# Side-chain substitutions in a minibinder against a Bosea lysozyme inhibitor

This site on the lysozyme inhibitor from Bosea presents two kinds of chemistry side by side. A loop rich in aspartate offers negative charge and polar backbone groups, while the neighbouring strands and helix mix nonpolar side chains with charged and polar ones. A binder that covers this surface has to compensate for the water it displaces from the polar groups while fitting the shape of the nonpolar ones.

Target sequence: MSVRRLSFAIAGALALMLTAPASAQAPNGGGRYLHDMLKQPTYREAWTRMVGKLGPREAWLKADQLSGPGGPSTIVTVGGQTFERVDTCKRHDCGDNRFYALFSPDGSEALGVLIQPGNIRFFGQPSEAQQRALVGP

Starting binder, a helical design of 91 residues: DLVLAVLERLKSLRGRITRTQLAASIWLLEQIAKKDPEFKKAAKKAKKMLKKSGKKAEELDAVIEVLRKAFSKVIEKHETPEQRAALFIPN

Modelled complex:
């Protein structure tokens, strides 16, 4: 006996928590900056996994070496799935080195594109539709 | 309508486009016009011009003009939104 009696008390507290979650469970509304998003371990790990091993010319994409500006994120939908799209660039060379990323809503997965005048390189194996969302909405 | 949006974006960026914005625009236009051999030739020319260009607005605007002329012909071949949307359907 009786786990069920504890469950009733817990269910009461849980019901109160459920009346609050509407704002907490709303999708990300955008407006966040990459450097703040990467303070969250889940986002940082997804980013690091996405970019993988980087050569010297791309070392600026390492999460702990990002120092270029970017704009606030936006929400995009690709194939019925919601993503948070955000950008950054190489400090002092933003006209020639731009990066866009898509994060899943929970931040556990990331996709990206590095755009340079003679080079467009995708990270995380985005689909064709995801590639278009990365390069330009 | 993505096709018209890309063209309008190029027009709005004259005088202030960056080389990465132009590289992205060329890539998007290539995806839109994958099945158009004349556009593919123009996109190849635009990429060569971009690689040789500096950061001056006049040089980048010349690349935009090549793309605009070729992309207008693609739009003329695909007059309805449905026809333009079909350009994104894989073979």
């Amino acid at each position: 006996m009786s786990v069920r009696r504890l469950s009733f008390a817990i269910a009461g507290a849980l019901a109160l928590m459920l009346t609050a979650p509407a704002s907490a469970q709303a999708p990300n509304g955008g407006g966040r900056y990459l450097h703040d998003m990467l303070k969250q371990p889940t986002y940082r790990e997804a980013w690091t996994r996405m970019v993988g091993k980087l050569g010297p010319r791309e070392a600026w994409l390492k999460a702990d070496q990002l120092s270029g500006p970017g704009g606030p994120s936006t929400i995009v939908t690709v194939g019925g799935q919601t993503f948070e799209r955000v950008d950054t660039c190489k400090r002092h060379d933003c006209g020639d080195n731009r990066f866009y990323a898509l994060f899943s809503p929970d931040g556990s997965e990331a996709l990206g594109v590095l755009i340079q005048p003679g080079n467009i390189r995708f990270f995380g194996q985005p689909s064709e539709a995801q590639q278009r969302a990365l390069v330009g909405p | 309508d993505l096709v018209l949006a890309v063209l309008e974006r190029l027009k709005s960026l004259r005088g202030r486009i960056t080389r990465t914005q132009l590289a992205a625009s060329i890539w998007l236009l290539e995806q839109i016009a994958k099945k158009d051999p004349e556009f593919k030739k123009a996109a190849k020319k635009a990429k060569k011009m971009l690689k040789k260009s500096g950061k001056k607005a006049e040089e980048l605007d010349a690349v935009i003009e090549v793309l605009r002329k070729a992309f207008s012909k693609v739009i003329e071949k695909h007059e309805t939104p449905e026809q333009r949307a079909a350009l994104f359907i894989p073979n």

All structures and outcomes here come from computational prediction, and none is confirmed by experiment. Each variant carries one substitution in the binder and is compared with its parent, the best design up to that point.

## W to T at position 27

Replacing W27 with threonine in the binder's second helix makes computed binding fall sharply. In the parent, the tryptophan lies against target residues I120, F122, Q131, R132 and V135, bridging a strand and a helix. The variant cannot be placed reliably on the target, so its contacts are unknown. Threonine is probably far too small to cover the same surface.

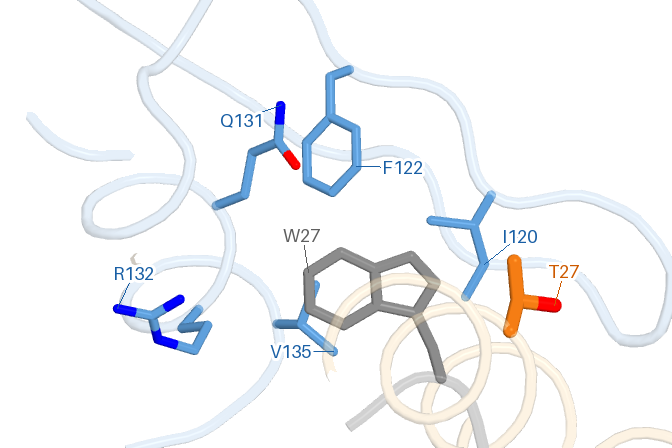
W to T at position 27, with the variant laid onto the parent's pose, the old side chain in gray, the new one in orange, and target I120, F122, Q131, R132 and V135 in blue. Each close-up shows one of several predicted models, with close polar atoms joined by dashes; the discussion ignores those that don't recur across predictions.

## R to Q at position 19

With glutamine in place of R19, also in the second helix, the variant comes out far behind in the prediction. The arginine forms a salt bridge with target D96 and rests against target P117. Glutamine keeps the proline contact but has no charge to pair with the aspartate. The neighbouring binder residue T20 also loses its side-chain hydrogen bond and packing with target G95, suggesting that the disturbance spreads along the loop.

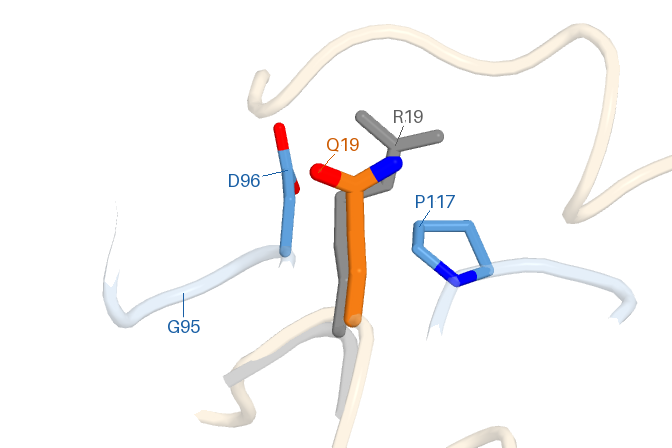
R to Q at position 19, beside target G95, D96 and P117.

## A to G at position 23

Changing A23 to glycine is predicted to be deleterious. The alanine sits in the second helix against target P117, whereas glycine only grazes target I120. Removing the methyl group probably costs a small nonpolar contact, and the flexibility of glycine may also make the helix less stable.

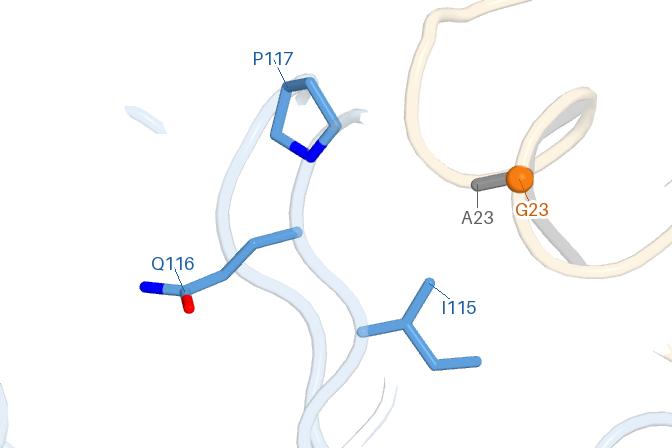
A to G at position 23, with target I115, Q116 and P117.

## Q to H at position 21

Histidine in place of Q21 comes out ahead in the prediction. Neither residue makes a persistent contact with the target from this position in the second helix. Elsewhere, binder R9 gains contact with target P137, and binder R19 gains a backbone hydrogen bond with target G95. Binder A23 and L28 lose their contacts with target P117 and V135, respectively, and the salt bridge from binder K34 to target E128 disappears.

The benefit may come from a small adjustment in how the binder sits, although these mixed changes do not establish a cause. H21 is carried forward in the new parent.

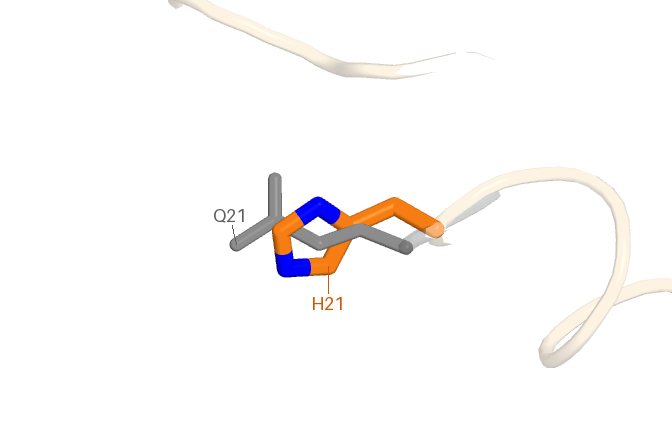
Q to H at position 21, with no target residue near enough to be drawn.

## R to E at position 19

The modelled interaction gets weaker when R19 becomes glutamate. Contact with target P117 remains, but the backbone hydrogen bond to target G95 is lost, and a negative charge now lies near target D96 where the salt bridge was. Binder K55 also loses its salt bridge with target D93. Repulsion from the acidic loop plausibly outweighs the new contacts of binder V6 and L28 with target P137 and V135.

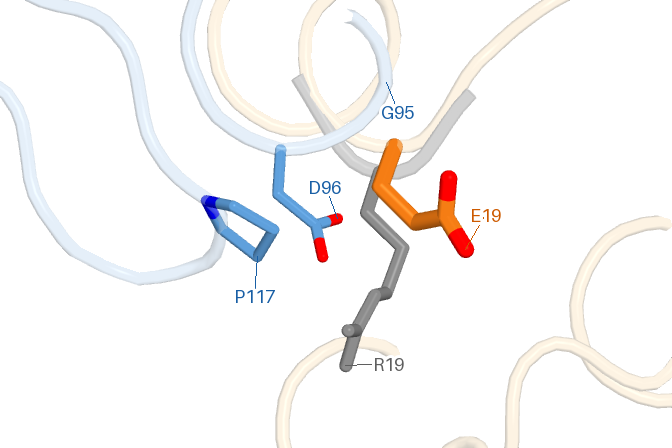
R to E at position 19, near target G95, D96 and P117.

## W to L at position 27

Leucine at position 27 leaves the design much less likely to bind, by the model. It still reaches target I120 and F122 on the strand, but gives up the tryptophan's contacts with Q131, R132 and V135 on the target helix. The backbone hydrogen bond between binder R19 and target G95 is also lost. Nonpolar character alone appears insufficient without the breadth of the indole ring.

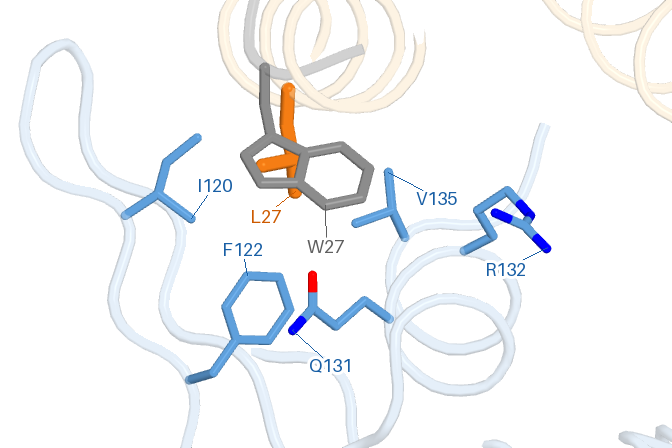
W to L at position 27, with target I120, F122, Q131, R132 and V135.

## R to N at position 19

Substituting asparagine for R19 is predicted to be strongly deleterious. Asparagine still touches target P117 and forms a hydrogen bond to target D96, but the salt bridge and the backbone bond to target G95 are gone. A neutral hydrogen bond seems a poor replacement for the charge pair, which every substitution tried here removes. The contacts do not explain why asparagine costs more than the negatively charged glutamate.

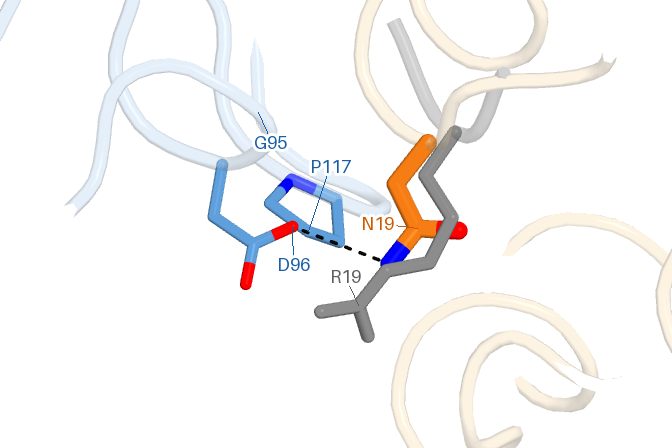
R to N at position 19, with the parent laid onto the variant's pose beside target G95, D96 and P117.

## T to E at position 20

Computed binding drops steeply with glutamate in place of T20 in the second helix. The threonine hydrogen bonds to the backbone of target G95 through both its own backbone and its hydroxyl group, and nestles among target G95, D96, N97, R98 and I115. Glutamate retains only the backbone bond and the contacts with R98 and I115. The binder shifts, and its R19 loses the backbone bond to target G95. A longer, negatively charged side chain probably fits poorly against this acidic loop.

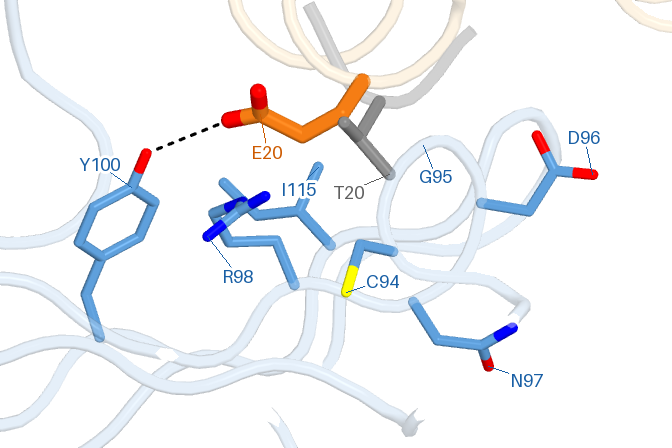
T to E at position 20, among target residues including G95, D96, N97, R98 and I115.

## W to V at position 27

Valine in place of W27 makes the modelled interaction much weaker. Of the target surface covered by tryptophan, it touches only F122. The binder settles in a different position, where its T20 meets target Y100 but its R19 loses the salt bridge to target D96 and the backbone bond to target G95. As with threonine and leucine, the likely problem is lost bulk, here with effects that reach the acidic loop.

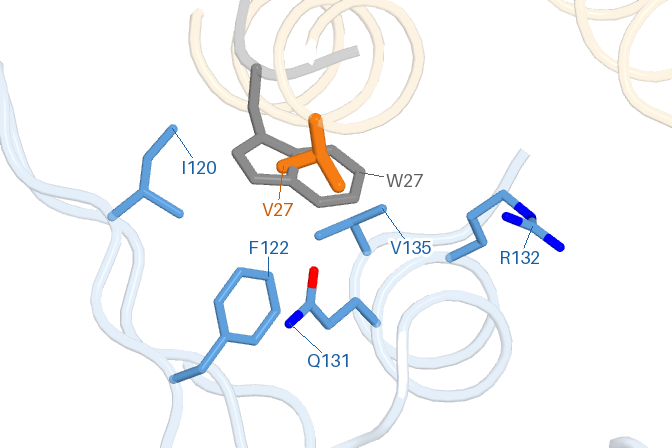
W to V at position 27, shown with target I120, F122, Q131, R132 and V135.

## A to L at position 24

The variant with leucine for A24 comes out behind in the prediction. From the second helix, alanine only brushes target I115, I120 and V135, and leucine makes fuller contact with I115 and V135. However, binder R9 and W27 lose their packing against target P137 and R132, and binder R19 loses its backbone bond to target G95. The added volume may keep neighbouring side chains from seating well.

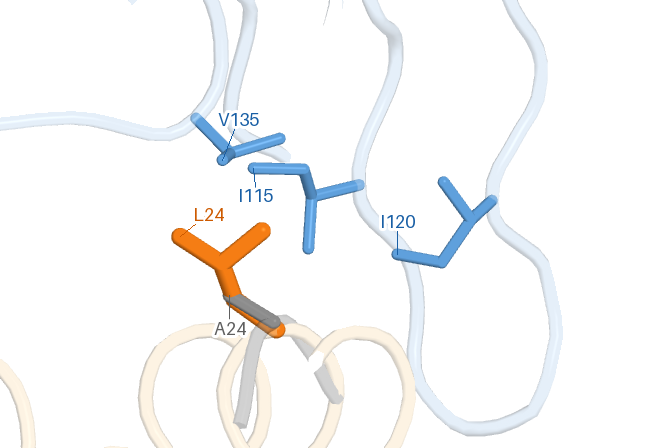
A to L at position 24, with target I115, I120 and V135.

## D to Y at position 1

Exchanging the binder's N-terminal aspartate for tyrosine lowers computed binding. D1 has only a marginal contact with target R132, and tyrosine finds no lasting partner. Binder L28 gains contact with target V135, while the backbone bond from binder R19 to target G95 is lost. A weak attraction between aspartate and arginine may matter, but the contacts offer no clear explanation.

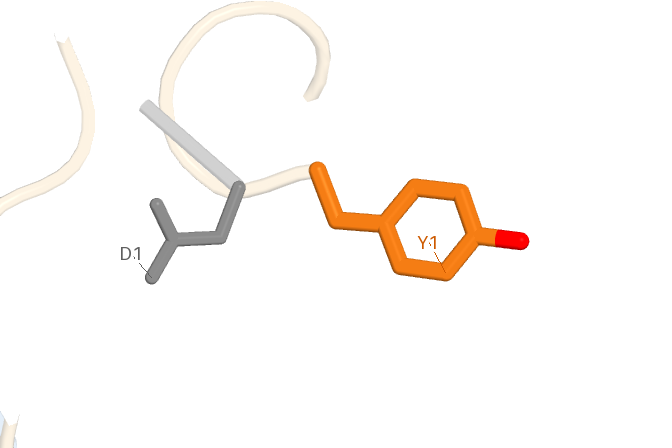
D to Y at position 1, with the parent laid onto the variant's pose and no target residue close enough to show.

## T to N at position 20

With asparagine replacing T20, the design is less likely to bind, by the model. Asparagine preserves hydrogen bonding with target G95 and adds a bond to the backbone of target C94, but loses the threonine's close fit against target D96 and N97. Binder R19 again loses its backbone bond to target G95, while binder L28 gains contact with target P137. The result suggests that shape matters at this position as well as hydrogen bonding.

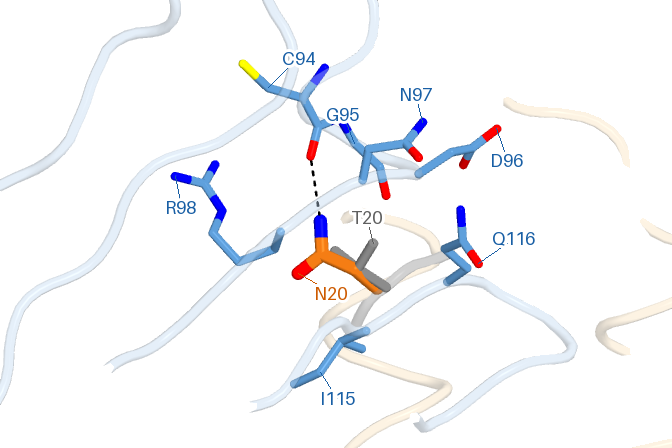
T to N at position 20, near target residues including C94, G95, D96, N97 and R98.

## T to R at position 20

Arginine at position 20 puts the variant far behind its parent in the prediction. Whereas threonine fits closely against the target loop around G95, no dependable bound arrangement emerges for the variant. A positive charge might seem suited to an acidic loop, but arginine is probably too long for the space that threonine occupies.

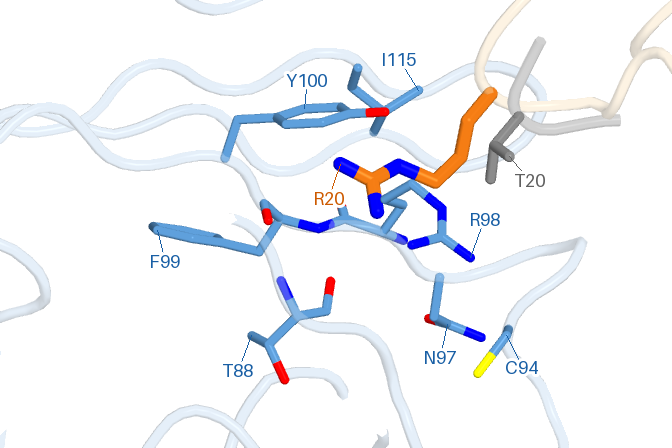
T to R at position 20, with the variant laid onto the parent's pose among target residues including C94, N97, R98, Y100 and I115.

## A to M at position 24

Methionine in place of A24 is predicted to be deleterious. It exchanges the light contacts of alanine for firmer ones with target I115 and V135 and also reaches target Y100. No contact is lost elsewhere in the binder, so the contacts alone do not account for the decline. Together with the leucine result, it suggests that larger side chains fit here only at some cost.

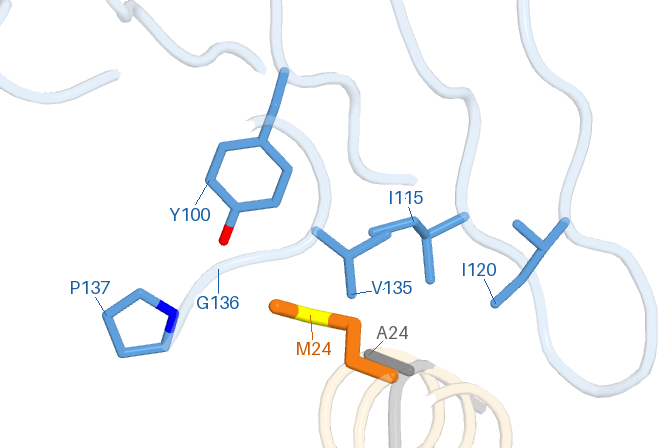
A to M at position 24, with target residues including Y100, I115, I120 and V135.

## R to E at position 9

Computed binding goes up when R9, in the binder's first helix, becomes glutamate. The arginine hydrogen bonds to the backbone of target G136 and P137 and lies against P137, the last residue of the target sequence. Glutamate loses those hydrogen bonds but keeps the proline contact, and binder V6 now touches the same proline. The shorter side chain may let the helix settle more favorably, although the contacts reveal no role for the reversed charge. E9 joins H21 in the new parent.

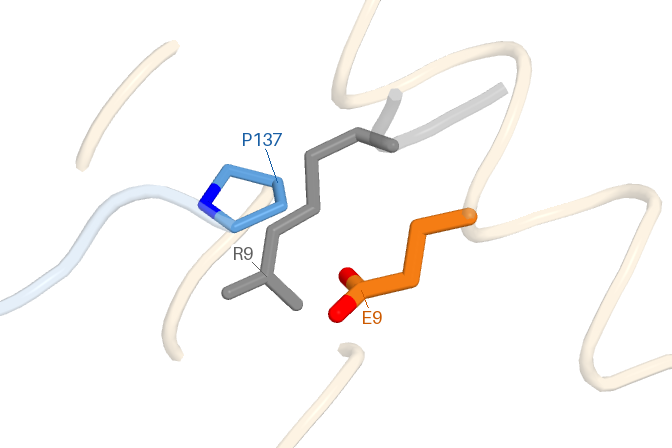
R to E at position 9, with the parent laid onto the variant's pose beside target P137.

## K to S at position 55

The modelled interaction becomes far weaker with serine in place of K55. From a binder loop, the lysine forms salt bridges with target D93 and D96, whereas the short, neutral serine has no consistent target contact. Binder L2 also loses contact with target R132, as do binder A5 and V6 with target P137. New contacts from binder L28 and K51 to target V135 and G118 apparently cannot make up for these losses, of which the charge pairing is probably the most important.

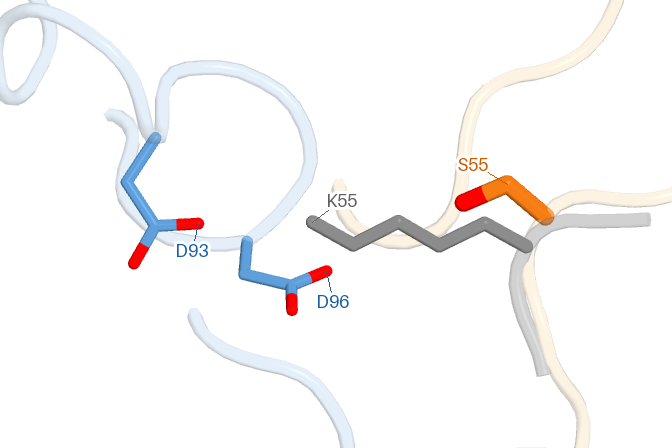
K to S at position 55, with target D93 and D96.

## The resulting design and the preferences of the site

The best design carries Q to H at position 21 and R to E at position 9. It comes out far ahead of the starting binder in the prediction, and its interface is modelled with confidence.

Final sequence: DLVLAVLEELKSLRGRITRTHLAASIWLLEQIAKKDPEFKKAAKKAKKMLKKSGKKAEELDAVIEVLRKAFSKVIEKHETPEQRAALFIPN

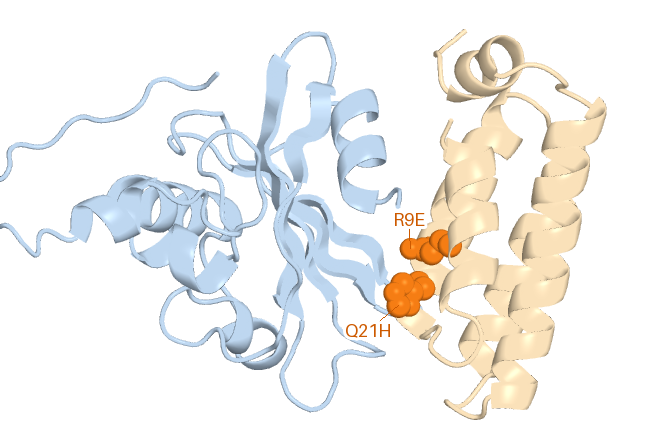
The final complex, with the target in pale blue, the binder in pale orange and the substituted side chains H21 and E9 as orange spheres.

The predictions favor an interface carried by binder positions 19, 20, 27 and 55. At the acidic loop, they favor long, positively charged side chains, with R19 pairing with target D96 and K55 with target D93 and D96. Position 20 is best served by a compact, polar threonine fitted against the target backbone around G95. Position 27 calls for the broad ring system of tryptophan, which spans from I120 and F122 on the target strand to Q131, R132 and V135 on the target helix.

Around this core, the predictions favor alanine at binder positions 23 and 24, histidine at 21, and glutamate at 9 in a first helix that rests against target P137, although the reasons for the last two choices are uncertain. They disfavor removing the positive charge at 19 or 55, lengthening or charging the side chain at 20, shrinking it at 23 or 27, and placing tyrosine at 1. Added bulk at 24 is also disfavored, even though it makes fuller contact with the target.